# Reading the interface between a minibinder and an immunity protein

The starting design is a 69-residue minibinder that lays its first and third helices against a contact-dependent growth inhibition system immunity protein from Bacillaceae.

Target sequence: MKSKSFDDLENFLTAHFHQDIVSPDEELKEFVNSVSEKRILLIANEIIYFLAENISNEEKDYFIEECCELYFPSLGVTPIQWLENVAQKLENAIQREN

Starting design: SITLDMYKIIRAKVWEVLEDVTGGNPLDEKAARELMKDSEEVAKELKKMGSFRNAKFLERFVKTMKEHL

The two are predicted to dock like this:
Amino acid sequence: MKSKSFDDLENFLTAHFHQDIVSPDEELKEFVNSVSEKRILLIANEIIYFLAENISNEEKDYFIEECCELYFPSLGVTPIQWLENVAQKLENAIQREN
Amino acid sequence: SITLDMYKIIRAKVWEVLEDVTGGNPLDEKAARELMKDSEEVAKELKKMGSFRNAKFLERFVKTMKEHL
């Protein structure tokens, strides 16, 4: 039985990374401009916690792919690598505003 | 499309409400209920055009608010 939920991460991914976007970077920019720094930090932390979960990389990849409508091979990264980059970009956005 | 434009407007409002819910801040209940209604309507239109993840986001918002309000 899993003891931890990533509802905020799932909400973030489903809301912004779907088939109708221009690009993931443009969606991330829209998200950052739409929410407070508190929400940005919350999502970045949930990504960090999710990536640190003691589950296989295949299980992590599956969760990310189920939430997103991105084709990761064409992006040149694995879903985990992509999500790591997202967390870094979110943290950078907070630091630039500060 | 008009539906995707409406989705982006509603999405921004949904994030604002969710931040208030998470922070324990007071809500304008009338505005929140109107947003729930708009979210349900746009979610139906999103499903018709195959934008299922966008629709899921709005549907989860409505469920969250039914439990919160």
């Amino acid at each position: 039985m899993k003891s931890k939920s990533f509802d905020d991460l799932e909400n973030f991914l489903t809301a912004h990374f779907h088939q109708d976007i221009v690009s993931p970077d443009e969606e991330l920019k829209e998200f950052v401009n739409s929410v407070s720094e508190k929400r940005i930090l919350l999502i970045a932390n949930e990504i960090i916690y999710f990536l640190a979960e003691n589950i296989s990389n295949e299980e992590k990849d599956y969760f990310i792919e189920e939430c997103c409508e991105l084709y990761f091979p064409s992006l040149g990264v694995t879903p985990i690598q992509w999500l790591e980059n997202v967390a870094q970009k979110l943290e950078n956005a907070i630091q630039r505003e500060n | 499309s008009i539906t995707l434009d409406m989705y982006k407007i509603i999405r921004a409002k949904v994030w604002e409400v969710l931040e208030d819910v998470t922070g324990g801040n007071p809500l304008d209940e009338k505005a929140a209920r109107e947003l729930m209604k708009d979210s349900e309507e746009v979610a139906k239109e999103l499903k018709k055009m195959g934008s299922f993840r966008n629709a899921k986001f709005l549907e989860r918002f409505v469920k969250t608010m039914k439990e919160h309000l």

Target residues are labelled as such throughout, and all others belong to the binder. On helix 1, Trp15 nestles among target residues including Phe12, His16, Phe31 and Val35. Arg11 reaches target Ala15, His16, Glu27 and Glu30, while Leu18, Glu19 and Thr22 meet target Arg39. On helix 3, Arg53 lies along target Glu66 to Glu69, Asn54 meets target His18, and Phe57 covers target Asn11 and Ala15. Lys56 and Arg60 pair with target Glu10.

All structures and effects described here come from computational predictions of the interface, not from measurements. Each variant is built on and compared with the template, the best design so far.

## E19D

What does shortening an acidic side chain on helix 1 do? The variant is predicted to bind much more tightly and becomes the template. Glu19 hydrogen-bonds to target Ser36 and rests against target Arg39. Asp19 keeps that bond, adds one to the serine's backbone, touches target Val35 and forms a salt bridge with target Arg39. The shorter side chain probably places the same charge more favorably, outweighing contacts lost elsewhere.

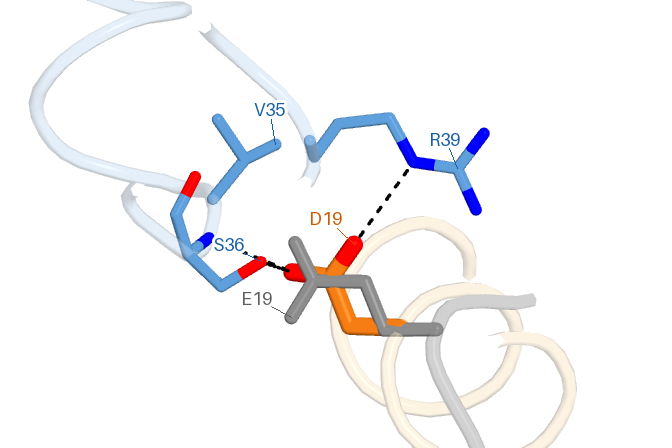
E19D beside target Val35, Ser36 and Arg39, with the old side chain gray, the new one orange and the target's residues blue. The close-ups each come from a single predicted structure, whose polar contacts are dashed; the description keeps to bonds found in a majority of the models.

## R11K+L18F

How do lysine at 11 and phenylalanine at 18 fare on helix 1? Together they are predicted to be strongly deleterious. In the template, Arg11 hydrogen-bonds to target Ala15 and His16 and pairs with target Glu27 and Glu30, while Leu18 bonds to target Arg39 through its backbone. The variant has no reliably modelled placement, and neither mutation can be singled out.

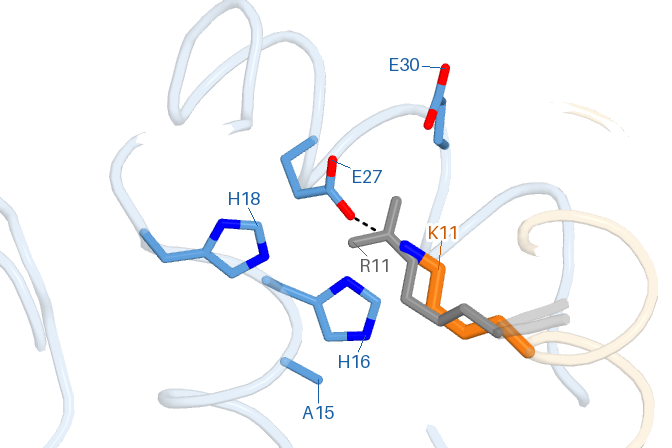
R11K with target Ala15, His16, Glu27 and Glu30.

## R53Y+K56R

What happens when helix 3 takes tyrosine at 53 and arginine at 56? This is a better predicted binder, and both mutations carry forward. Tyr53 gives up the salt bridge from Arg53 to target Glu69 but lies along target Glu66 to Glu69. Arg56 keeps the lysine's pairing with target Glu10 and also reaches target Thr14 and the backbone of target Glu66. Broader coverage may explain the gain, which belongs to the pair.

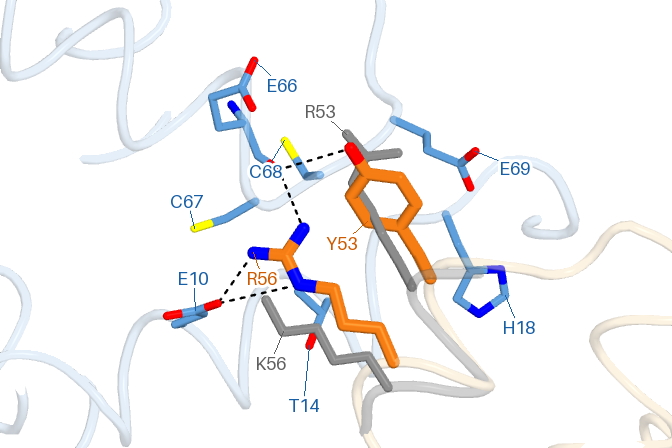
R53Y+K56R with target Glu10, Thr14 and Glu66 to Glu69.

## W15D+N54L

What follows from aspartate at 15 and leucine at 54? Predicted binding is far weaker, with no dependable picture of the complex. The mutations remove the Trp15 ring from a largely hydrophobic patch and the Asn54 amide that bonds to target His18. A small charged group probably suits that patch poorly, although its effect is not isolated.

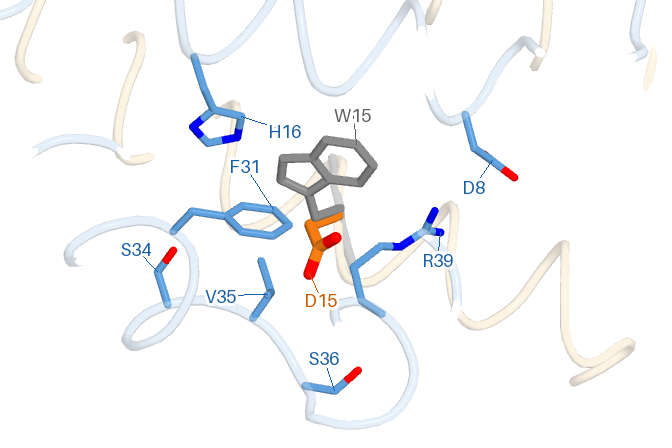
W15D laid onto the template's pose, with target His16, Phe31, Val35 and Arg39.

## T22I

Does exchanging threonine for isoleucine on helix 1 matter? The variant underperforms badly in silico. Thr22 only grazes target Arg39 and Leu42 in this template, and the variant cannot be placed with confidence. Such light contact does not explain so large a loss.

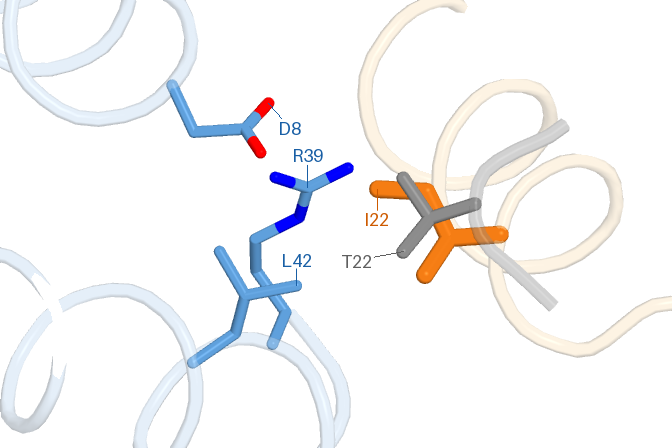
T22I near target Asp8, Arg39 and Leu42.

## D19Y+F57L

How does the design respond to tyrosine at 19 and leucine at 57? It becomes a much poorer predicted binder, of uncertain orientation. Tyrosine lacks the charge that pairs Asp19 with target Arg39, and leucine lacks the flat ring that Phe57 sets against target Asn11 and Ala15. Either loss could contribute.

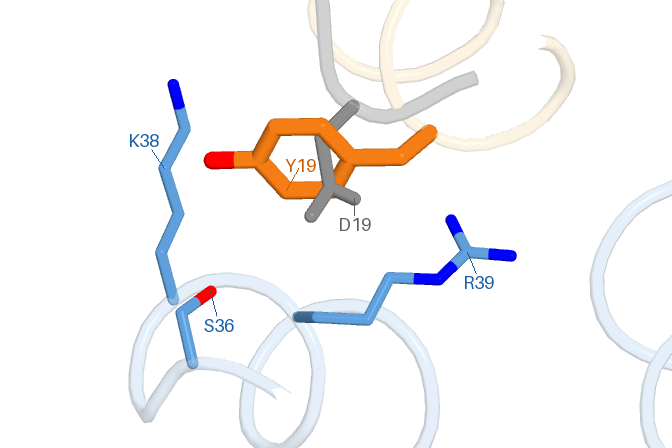
D19Y beside target Ser36, Lys38 and Arg39.

## R11Q

What does glutamine alone do at 11? The mutation is predicted to be strongly deleterious. A neutral amide cannot reproduce the salt bridges from Arg11 to target Glu27 and Glu30. However, no trustworthy pose emerges, so the result does not show that charge is the cause.

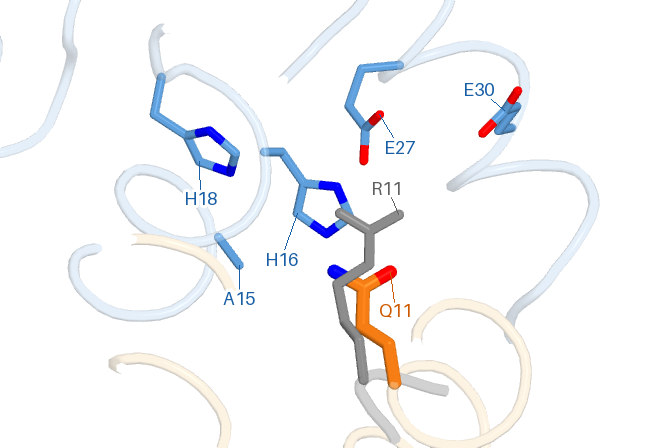
R11Q with target Ala15, His16, Glu27 and Glu30.

## L4Y+R11K

What if lysine at 11 accompanies tyrosine at 4, early in helix 1? This variant is predicted to bind far more weakly. Leu4 rests on target Asp20 in the template, but the new contacts cannot be modelled reliably. Its shared mutation with R11K+L18F casts suspicion on lysine, which keeps arginine's charge without its broad hydrogen-bonding head, though neither variant isolates it.

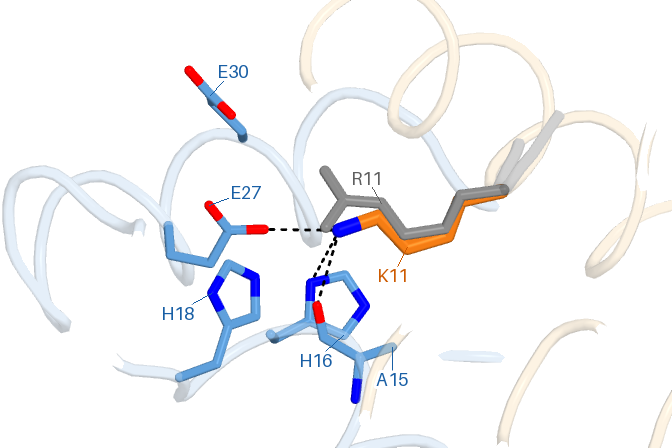
R11K near target Ala15, His16, His18, Glu27 and Glu30.

## G23F+N54R

What comes of larger side chains at 23 and 54? The variant outperforms the template by a wide margin in silico and replaces it. Gly23 has no lasting contact, whereas Phe23 lies against target Lys38, Arg39 and Leu42, whose aliphatic portions suit a ring. Arg54 keeps the asparagine's contacts with target His18 and adds a salt bridge to target Asp20.

Leu18 and Thr22 regain hydrogen bonds to target Arg39, while Leu4, Gly50 and Ser51 lose contacts with target Gln19 and Asp20. Both mutations plausibly help, but this comparison cannot divide the credit.

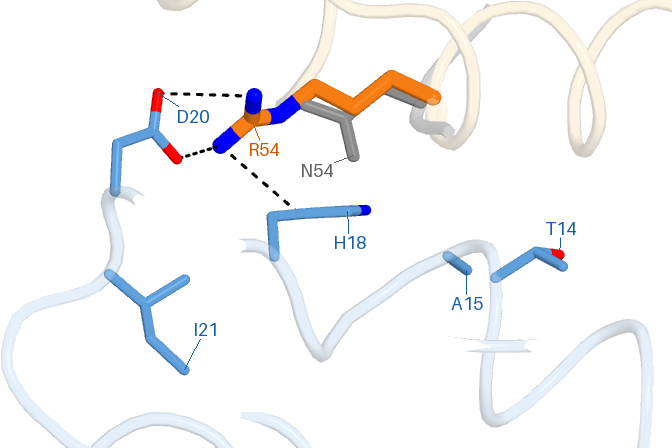
N54R with target His18, Asp20 and Ile21.

## D19W+F57T

How do tryptophan at 19 and threonine at 57 compare with the template? They are predicted to weaken binding greatly, leaving no credible pose. Bulk replaces the charge facing target Arg39, and a small polar group replaces the ring over target Asn11, Thr14 and Ala15. Both helices may therefore lose their fit.

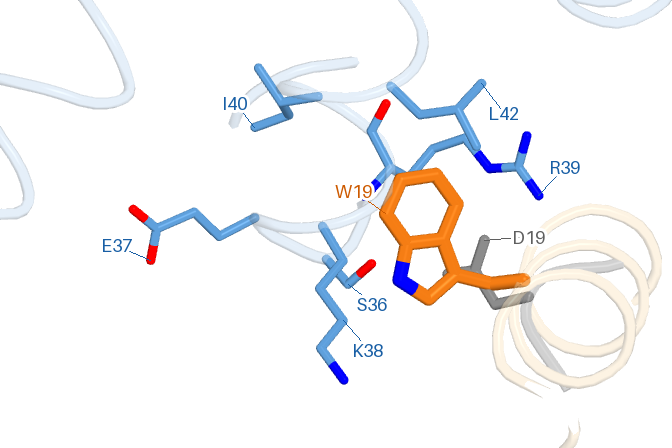
D19W laid onto the template's pose, with target Ser36, Lys38 and Arg39.

## Y7T+T22D

What is the effect of threonine at 7 and aspartate at 22? The result is a poorer predicted binder. Thr7 loses the hydrogen bond from Tyr7 to the backbone of target Ala15. Asp22 turns a hydrogen bond with target Arg39 into a salt bridge, but also sits near target Asp8. Repulsion there, the shorter reach at 7, or both may outweigh the new pairing.

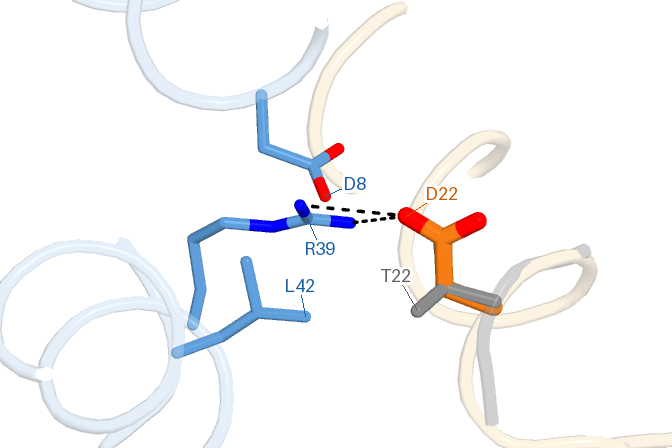
T22D with target Asp8, Arg39 and Leu42.

## R11M+F57M

What happens with methionine at both 11 and 57? The pair is predicted to be neutral, and the template stays. Met57 covers target Asn11, Thr14 and Ala15 as Phe57 does. Met11 retains packing against target Ala15 but none of the arginine's polar bonds. Those bonds thus appear dispensable in this setting, and the contacts do not explain the contrast with R11Q on an earlier template.

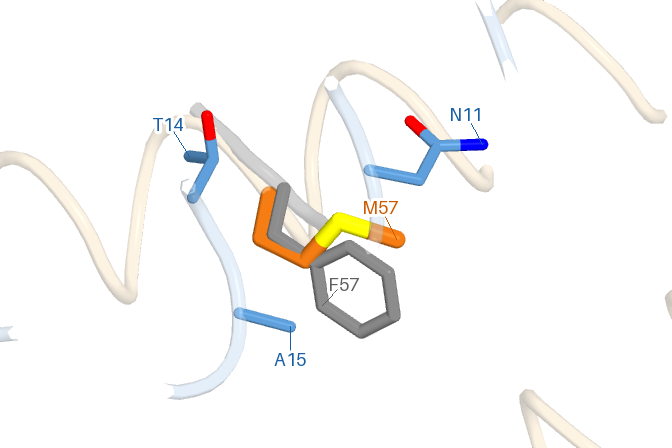
F57M against target Asn11, Thr14 and Ala15.

## R54H

How does histidine compare with arginine at 54? It underperforms in silico. His54 still touches and hydrogen-bonds to target His18, but the salt bridge to target Asp20 disappears. With no other contact changing, this suggests that the charge pair contributes to predicted binding.

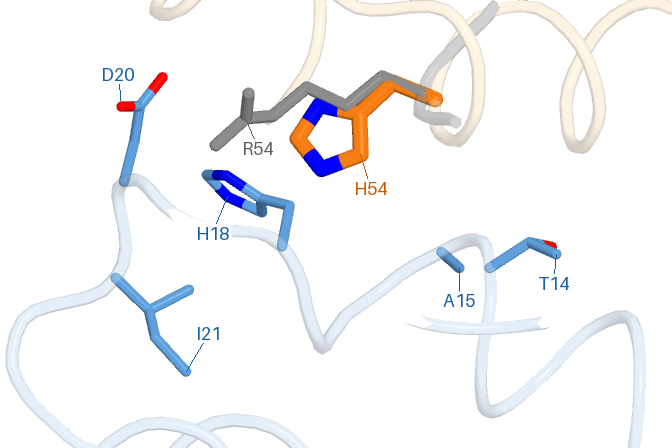
R54H beside target His18, Asp20 and Ile21.

## L18Y+R60L

What do tyrosine at 18 and leucine at 60 do together? Predicted binding is about unchanged, and neither is kept. Leu60 still touches target Glu10 but loses the arginine's polar bonds to target Asp7, Glu10 and Asn11. Tyr18 preserves the backbone bond to target Arg39 and adds packing and a hydrogen bond with target Asn11. The changes may offset each other, or both may be small.

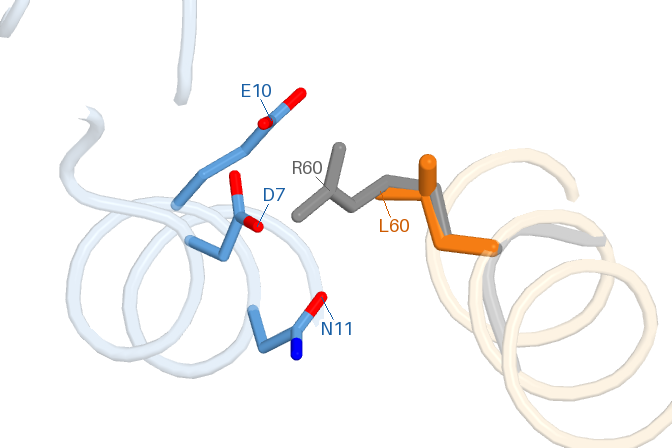
R60L with target Asp7, Glu10 and Asn11.

## R11H+R54K

Where do histidine at 11 and lysine at 54 leave the design? It is predicted to bind much more weakly. Lys54 keeps the salt bridge to target Asp20 but loses the hydrogen bond to target His18. His11 only brushes target Ala15 and His16, and Trp15 loses its packing against target His16, Phe31 and Val35. A disturbed fit along helix 1 is a plausible cause, though either mutation may contribute.

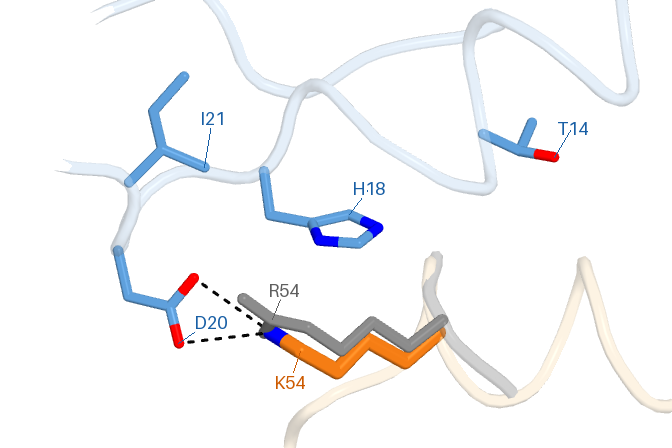
R54K near target Thr14, His18, Asp20 and Ile21.

## R11K+F57D

How does lysine at 11 combine with aspartate at 57? The variant falls far below the template in silico, and its placement is unresolved. Besides altering the Arg11 network, it puts a charge where Phe57 covers target Asn11, Thr14 and Ala15. Shielding a carboxylate from water there would probably be costly.

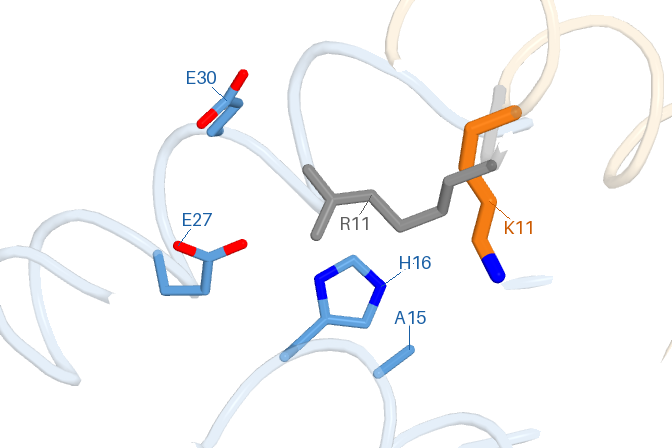
R11K beside target Ala15, His16, Glu27 and Glu30.

## D19K+R60Y

What results from lysine at 19 and tyrosine at 60? The combination is predicted to be strongly deleterious. Lysine reverses the charge facing target Arg39, and tyrosine removes the charge facing target Asp7 and Glu10. Since L18Y+R60L tolerates losing Arg60, the reversal is the likelier cause, but there is no reliable pose to check.

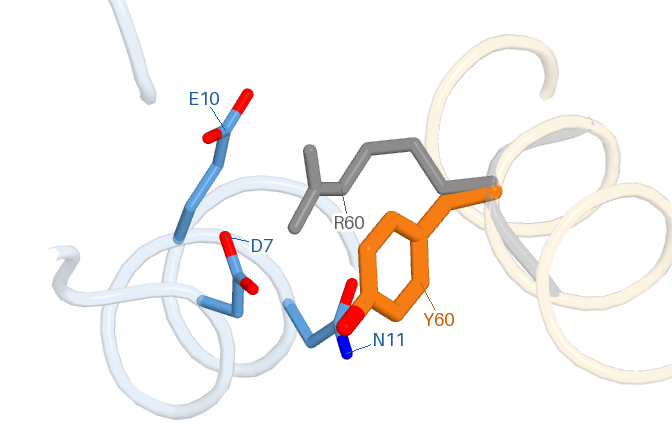
R60Y laid onto the template's pose, with target Asp7, Glu10 and Asn11.

## I2P

What does proline do at the beginning of helix 1? It is predicted to be neutral and is not carried forward. Neither Ile2 nor Pro2 makes steady contact with the target, although Asp19 loses some packing against target Arg39. Proline is often tolerated in a helix's first turn, which may apply here.

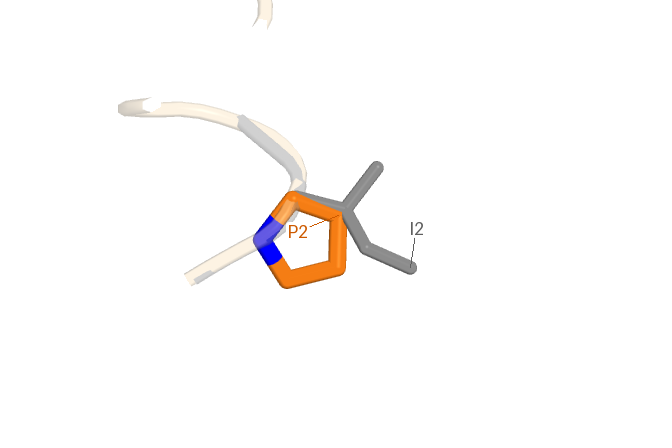
I2P, with no target residue close enough to be drawn.

## E19D+G23F+R53Y+N54R+K56R

The best design overall carries these five mutations. It has a confidently modelled interface and is a far better predicted binder than the start.

Final design: SITLDMYKIIRAKVWEVLDDVTFGNPLDEKAARELMKDSEEVAKELKKMGSFYRARFLERFVKTMKEHL

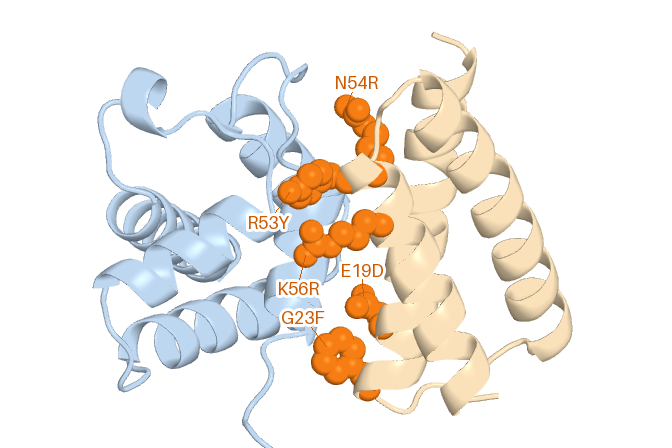
The final complex, with the target pale blue, the binder pale orange and the side chains that differ from the start as orange spheres.

## What this target wants from a binder

On helix 1, the predictions favor a large aromatic residue at 15 against target Phe12, His16, Phe31 and Val35, and a short acid at 19 for target Ser36 and Arg39. Tyrosine at 7, threonine at 22 and phenylalanine at 23 complete this face, though the evidence at 7, 15 and 23 comes from paired mutations. Arginine is the best-supported choice at 11, with methionine tolerated alongside F57M.

On helix 3, they favor tyrosine at 53 together with arginine at 56, covering target Glu10 and Glu66 to Glu69. Arginine at 54 serves both target His18 and Asp20, and a sizeable nonpolar residue, phenylalanine or methionine, suits 57. Arg60 complements target Asp7 and Glu10 but appears replaceable by leucine when Tyr18 is present.

The predictions argue directly against glutamine at 11, isoleucine at 22 and histidine at 54. From paired mutations, they also discourage lysine or histidine at 11, acids at 15, 22 or 57, leucine or threonine at 57, and bulky or positive residues at 19. A new salt bridge is no guarantee of tighter predicted binding, so each added charge needs weighing against its reach and its neighbors.